Engineer: The target is a Rieske (2Fe-2S) iron-sulfur domain protein from Betaproteobacteria: MEDKETCACAAQAPVNAHRRRIFKIAAVGLMAGMGLQGRSAQAMETVPEELRHATGDRLVEDDAEGEPTPLKLGDLRVGKPLLAFPFDVASKKVRSETRLNKIVLLRLPEAELDAESKAVSAGGVLAFSAICTHMGCDIKTWMSSEKVFACFCHGSKFRPLDHGSVAGGPAPRPLPVLPLKLEGDELVIAGPFATPPGFTAQA

The starting nanobody, numbered sequentially along the chain, is: QVQLQESGGGLVQAGGSLRLSCAVSGITVSDANSYWYRQAPGKQRELVAIIFPTGSAFYADSAKGRFTISRDNTKNTVYLQMDNLKPEDTAVYYCNALSGDKRYWGQGTQVTVSS

The two are predicted to dock like this:
Amino acid sequence: MEDKETCACAAQAPVNAHRRRIFKIAAVGLMAGMGLQGRSAQAMETVPEELRHATGDRLVEDDAEGEPTPLKLGDLRVGKPLLAFPFDVASKKVRSETRLNKIVLLRLPEAELDAESKAVSAGGVLAFSAICTHMGCDIKTWMSSEKVFACFCHGSKFRPLDHGSVAGGPAPRPLPVLPLKLEGDELVIAGPFATPPGFTAQA
Amino acid sequence: QVQLQESGGGLVQAGGSLRLSCAVSGITVSDANSYWYRQAPGKQRELVAIIFPTGSAFYADSAKGRFTISRDNTKNTVYLQMDNLKPEDTAVYYCNALSGDKRYWGQGTQVTVSS
């Protein structure tokens, strides 16, 4: 039994340190290409609890001018997505300090909603995190012929009528559902996001 | 391999109760949207209940007030408690999970409610 790895390594000891660096670089490059970067980019649990929305919050349109106005069912046009933020009725504060609270609203005819979508909708209005689960771009495009939200940063697609399931592209998980209900004609948040908003490391 | 296995079905008299279990392997139920569906003979499969990873639960109108969906994360199991059962609740009950980019289905468990 010859112990040649030691003898060969001893004859080239300085090369051994150099070869480790080369192998580390190659391994790091390969691992980084395979998704280790995605794990470190997960935004879950970084939002302080006091910045998160609460059940009973209203919704206000993103970039609306003037005093925040709680959205009503009639403010949404069928088939036209609307970006929104939670609005705390008690404090009159728009919860816009983090992008992770950004919501995309989509109103569809109620006849187009299946039972799963109806259970979490308000009068035909569906709500989701507006933050793409791939790399965090805003979700604001509805492609009605394919019945998907589309993210044009990297081509992720999600099915609003299947609780945000991935329809294509690189997103690793569904777009988080935001449950809604109606109180009168007002859109009301009915619970937390179903899963944490933001992009997620792959396992 | 992801597997969902329903159990706890059977024959029960109207007004009675049953607790269905869905034992899950291959995915973590605390990261998944979990669902109960049912299908009566000659009818389409219909939603019964939803539980999200956050623990928030939502129900079809036919189940509200009588059924409760829950989850035990340590057993990786989803439950459906069915109270005040009626003959129209007779169906095969299926659990389902949406995790990652896929939906997973169980094989179903028969619930029969006699009048």

Analyst: Every structure and binding outcome here is computed, not measured.

Engineer: Does Pro53Leu + Tyr59Trp + Leu98Ile compromise predicted binding relative to the starting design?

Analyst: Yes, severely. Originally, CDR2's Pro53 rests against target Ala194 and Thr195, Tyr59 grazes target Ala119, and CDR3's Leu98 meets target Ser165 and Pro174. The variant cannot be placed reliably, and no single mutation can be blamed.

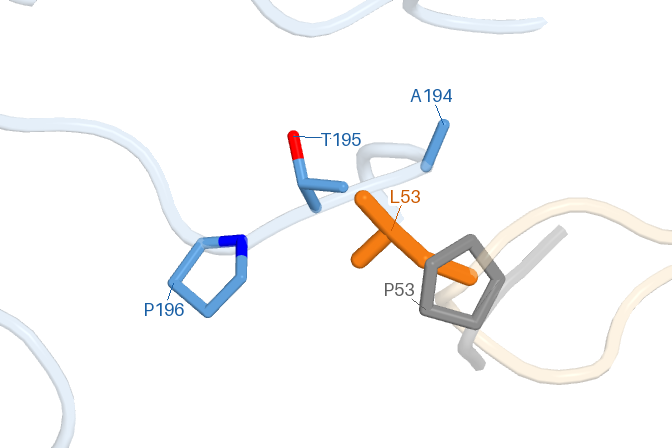
Pro53Leu overlaid on the earlier pose near target Ala194 and Thr195, with the old side chain gray, the new one orange and target residues blue. Here and below, any dashes link polar atoms that lie close in one sampled model; the text counts only contacts that most of the models share.

Engineer: Tell me what Tyr35Asp + Phe58Ser does to predicted affinity.

Analyst: It lowers it sharply. Tyr35 in CDR1 touches and hydrogen-bonds to target His163, while Phe58 in CDR2 covers target Val120 and Pro179. Small polar replacements probably cannot fill either space, and no dependable pose emerges.

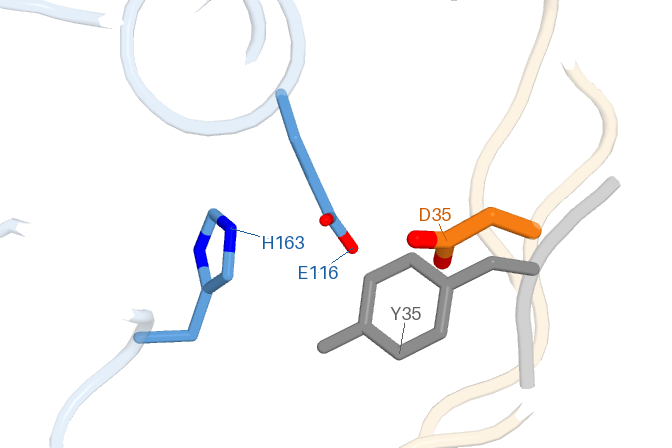
Tyr35Asp with target Glu116 and His163.

Engineer: Is the Asp31Asn + Pro53Ser variant predicted to bind more strongly?

Analyst: No, far more weakly, with no trustworthy pose. Asp31 in CDR1 only brushes target Thr195. Pro53 has now changed in both this round and the first, so its rigid ring may matter, though neither isolates it.

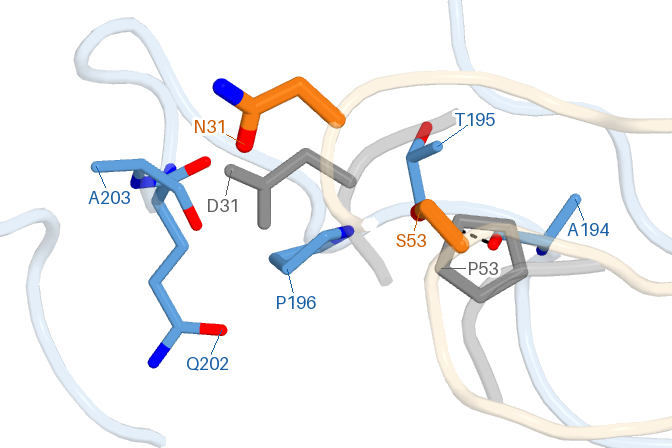
Asp31Asn + Pro53Ser near target Ala194, Thr195 and Pro196.

Engineer: Does Tyr35Arg + Tyr59Thr hurt modelled binding?

Analyst: Yes, badly, leaving the placement uncertain. Tyr59 contributes little contact, so losing the Tyr35 ring and hydroxyl against target His163 is the likelier cause.

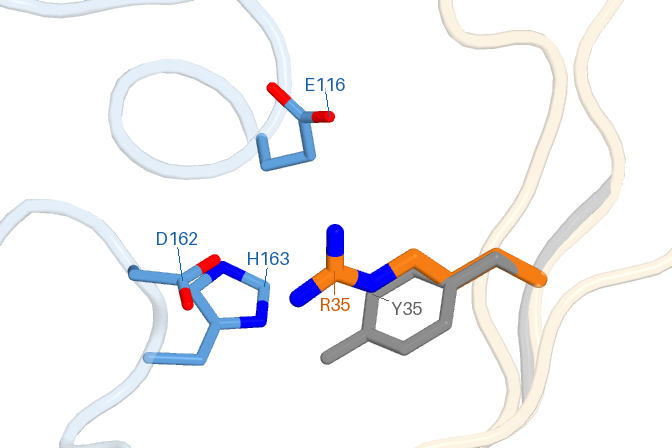
Tyr35Arg overlaid on the earlier pose near target Glu116, Asp162 and His163.

Engineer: What does Gly100Asp do to expected affinity?

Analyst: It drops steeply, and no convincing pose remains. Gly100 in CDR3 skims target Pro172, Arg173 and Pro174. This version of the loop may need glycine's flexibility or small size.

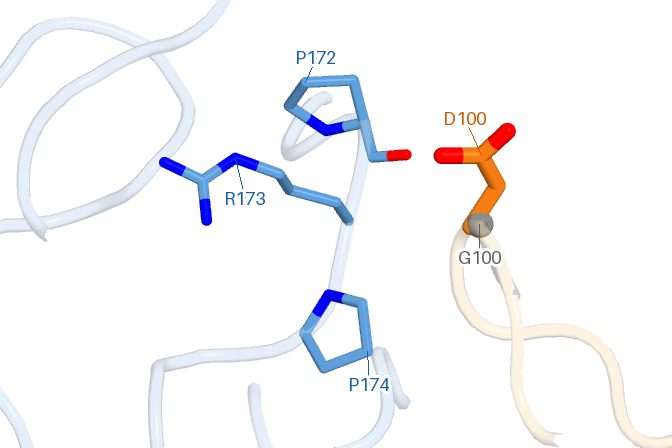
Gly100Asp overlaid on the earlier pose near target Pro172, Arg173 and Pro174.

Engineer: Is Thr28Gln + Ser56Thr a stronger binder in the predictions?

Analyst: Yes, stronger, and it becomes the current lead. Position 28 in CDR1 has no lasting target contact either way, and position 56 in CDR2 still just grazes target Pro192. The pose shifts, and binder Arg103 gains a salt bridge to target Glu116, which may explain the benefit.

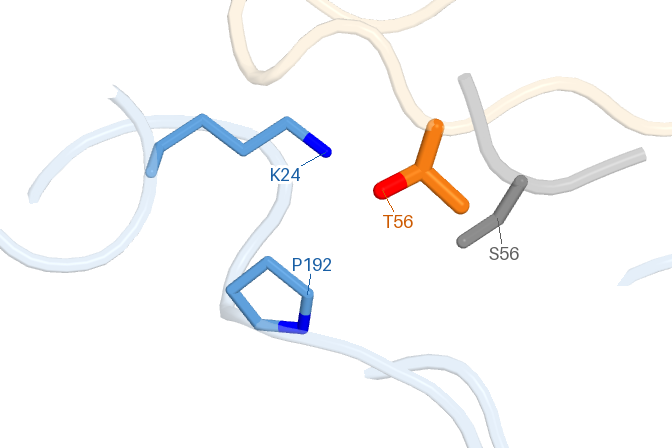
Ser56Thr with target Lys24 and Pro192.

Engineer: Does Thr54Tyr + Leu98Ile compromise predicted binding relative to the current lead?

Analyst: Yes, it does. In CDR2, Tyr54 extends threonine's contact with target Ala194 to Pro192 and Thr195. But Ile98 keeps only target His163, giving up Ser165 and Pro174. As the pose moves, binder Arg103 also loses its salt bridge to target Asp162. The losses apparently outweigh the gains.

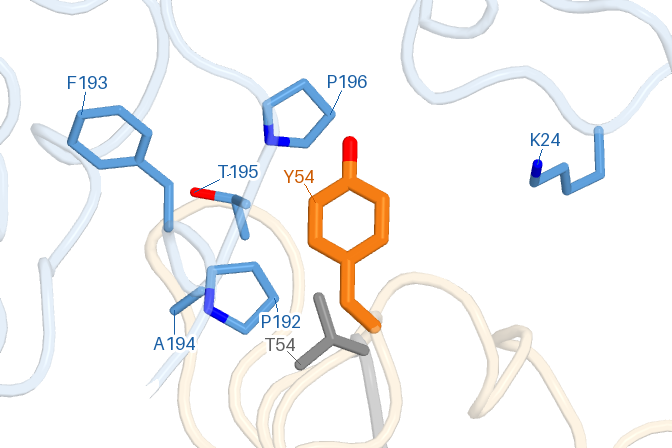
Thr54Tyr with target Pro192, Ala194 and Thr195.

Engineer: Tell me how Thr56Ser + Phe58Ile + Leu98Phe affects computed affinity.

Analyst: It falls a long way, with no reliable pose. Besides restoring serine at 56, this removes the ring lying across target Ala119, Val120 and Pro179, and adds one where Leu98 meets target His163, Ser165 and Pro174. Either change of shape could spoil the fit.

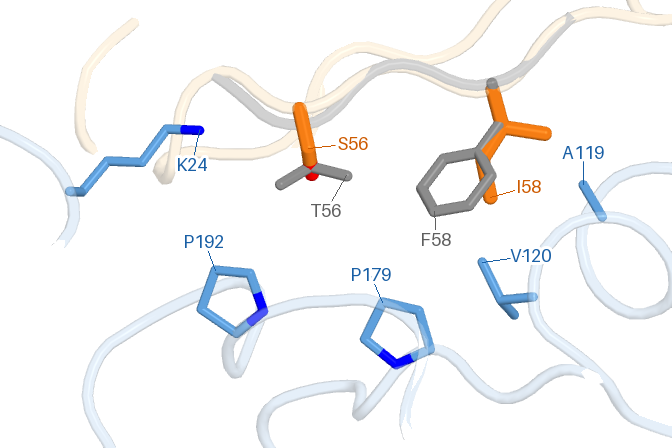
Thr56Ser + Phe58Ile overlaid on the earlier pose near target Ala119, Val120, Pro179 and Pro192.

Engineer: Is Leu98Tyr predicted to be a stronger binder?

Analyst: No, much weaker, and its placement is unresolved. This mutation stands alone, suggesting that a broad, rigid ring fits poorly beside target His163, Ser165 and Pro174. That could apply to Phe98 too.

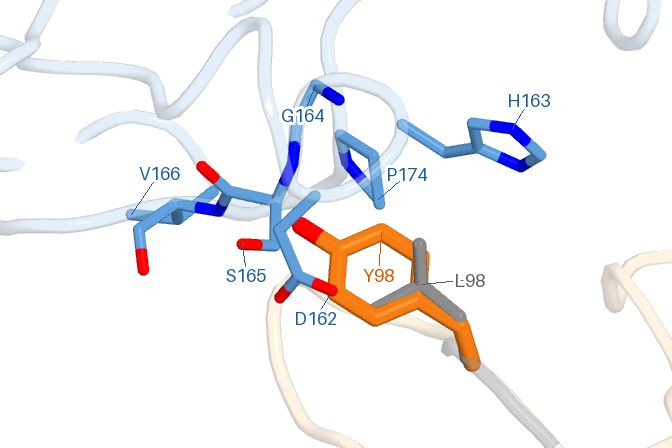
Leu98Tyr overlaid on the earlier pose near target His163, Ser165 and Pro174.

Engineer: Does Asn33Phe weaken modelled binding?

Analyst: No, it's a large improvement and becomes the current lead. Asn33 in CDR1 hardly reaches target His163 and Ala194, whereas phenylalanine settles against target Val177 and Ala194, plausibly burying nonpolar surface. The pose shifts: binder Ile50 gains target Glu116 and Phe52 gains target Pro179, while Tyr35 and Phe52 stop leaning on target His163 and Pro53 leaves target Thr195.

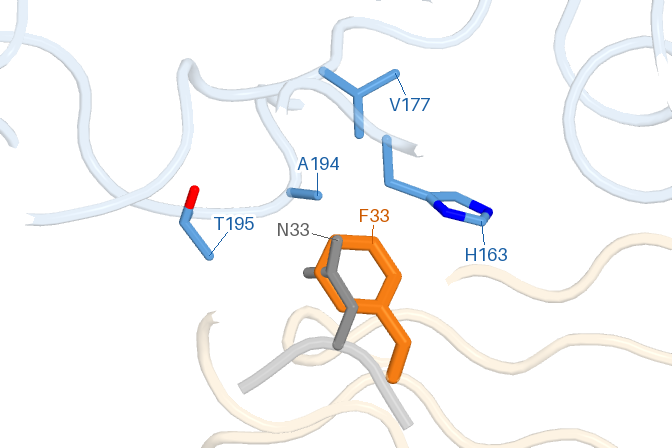
Asn33Phe with target His163, Val177, Ala194 and Thr195.

Engineer: What does Thr54Ser + Phe58Val + Asp101Asn do to predicted affinity?

Analyst: It lowers it. Ser54 gains a backbone-to-backbone hydrogen bond with target Ala194 but loses Pro192. Val58 touches target Ala119 and Val120 but misses Pro179, and CDR3's Asn101 loosens the contact with target Ser165. Binder Phe52 also loses target Val177, so reduced nonpolar coverage may be the cost.

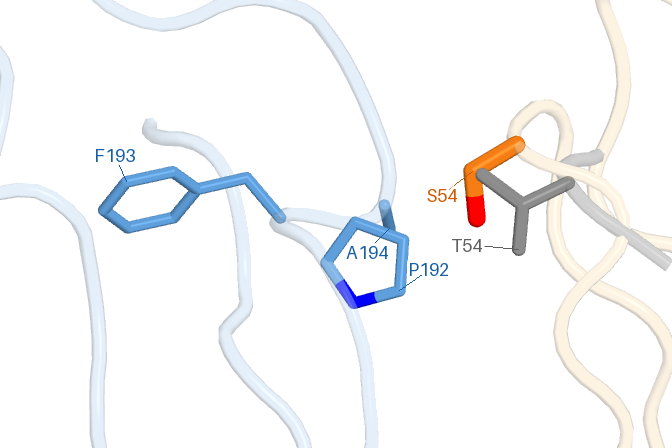
Thr54Ser with target Pro192, Phe193 and Ala194.

Engineer: Is Phe52Tyr + Phe58Leu + Leu98Ile expected to bind more strongly?

Analyst: No, far more weakly. Tyr52 in CDR2 keeps target Val120, Val177, Pro179 and Ala194, and Ile98 keeps target His163. Leu58 retains target Val120 but loses Pro179. Burying the new hydroxyl could be costly, but the contacts alone don't explain so large a drop.

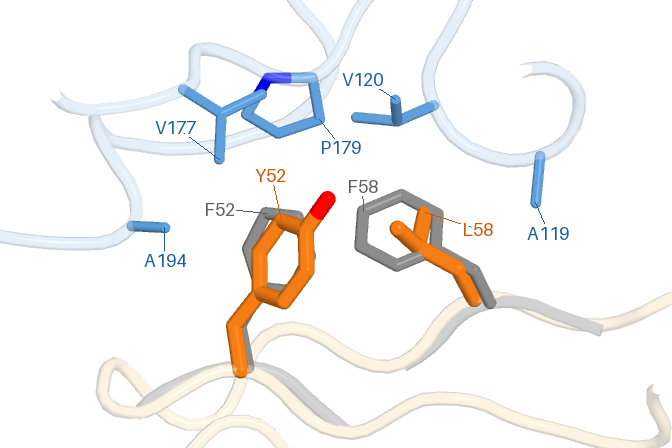
Phe52Tyr + Phe58Leu with target Val120, Val177, Pro179 and Ala194.

Engineer: Does Leu98Arg + Ser99Leu + Gly100Asp compromise predicted binding?

Analyst: No, it improves it, and this becomes the current lead. Arg98 holds leucine's contact with target His163, position 99 stays without a persistent partner, and Asp100 sits against target Pro174, which glycine only skimmed. Binder Phe33 gains target Thr195, and Phe58 gains target Ala119. Gly100Asp was damaging alone earlier, so its new neighbours or the shifted pose may accommodate it. No mutation earns individual credit.

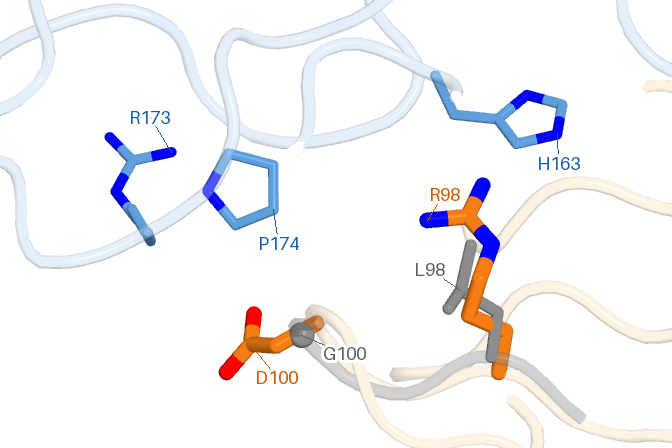
Leu98Arg + Gly100Asp with target His163, Arg173 and Pro174.

Engineer: Tell me what Phe33Tyr + Thr54Arg + Arg103Asn does to modelled affinity.

Analyst: It lowers it. Tyr33 and Arg54 both keep target Ala194 but lose Thr195 and Pro192, respectively. Asn103, short and neutral, gives up the salt bridge to target Glu116. New hydrogen bonds, from binder Tyr35 to target His163 and from Arg98 to the target's Asp162 backbone, apparently don't compensate.

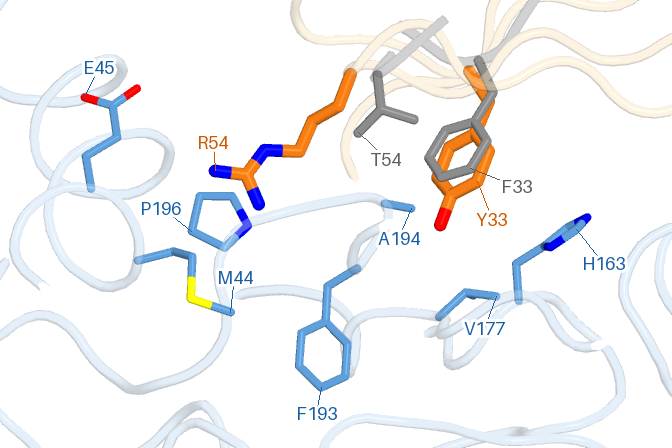
Phe33Tyr + Thr54Arg near target His163, Val177 and Ala194.

Engineer: Is Tyr59Asn a stronger binder by prediction?

Analyst: No, it binds about as well, so the current lead stays. Both side chains only graze target Ala119, suggesting the ring contributes little here.

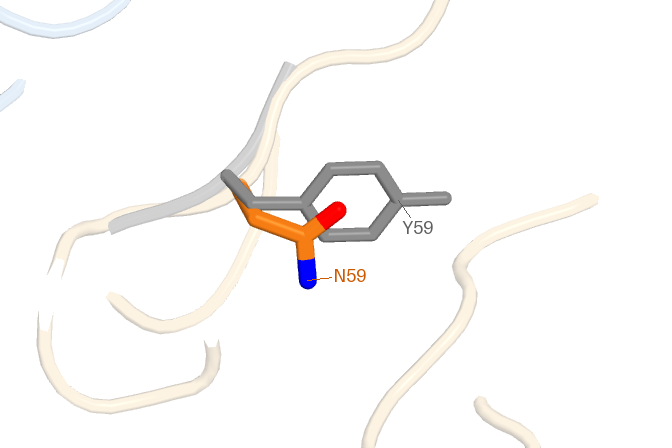
Tyr59Asn, with no target residue close enough to draw.

Engineer: Which design is best overall?

Analyst: The one carrying Thr28Gln + Asn33Phe + Ser56Thr + Leu98Arg + Ser99Leu + Gly100Asp. It is predicted to bind far better than the start, with a confidently modelled interface: QVQLQESGGGLVQAGGSLRLSCAVSGIQVSDAFSYWYRQAPGKQRELVAIIFPTGTAFYADSAKGRFTISRDNTKNTVYLQMDNLKPEDTAVYYCNARLDDKRYWGQGTQVTVSS

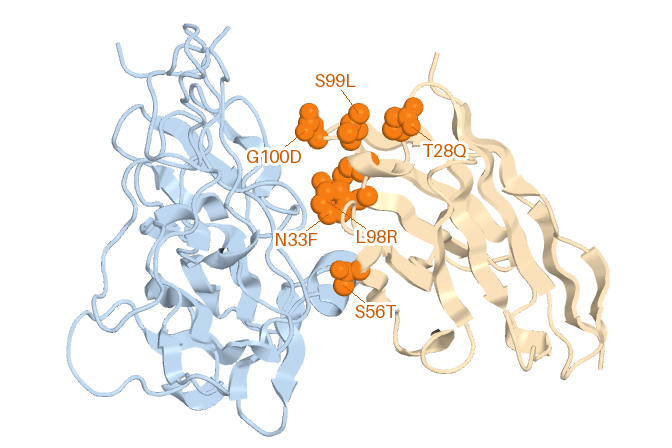
The final complex, with the target pale blue, the binder pale orange and side chains that differ from the start as orange spheres.

Engineer: What does this target want from a binder?

Analyst: The predictions favor nonpolar coverage of target Val120, Val177, Pro179 and Ala194, supplied by binder Phe33, Phe52 and Phe58, with Pro53 and Thr54 alongside. Phe33 is the clearest individual gain. Target Glu116, on a helix, is met by a hydrogen bond from framework Tyr37, a salt bridge from Arg103, and contact from Tyr35, Leu47 and Ile50. In CDR3, the favored arrangement puts Arg98 against target His163, Asp100 against Pro174, and Asp101 against Ser165 and Pro174.

The predictions argue against a ring at binder position 98, and against Asp100 in the otherwise unchanged starting design. They also discourage shrinking Phe58, replacing Tyr35, Pro53 or Thr54, adding hydroxyls to Phe33 or Phe52, and removing Arg103's charge, though those changes only appear in combinations.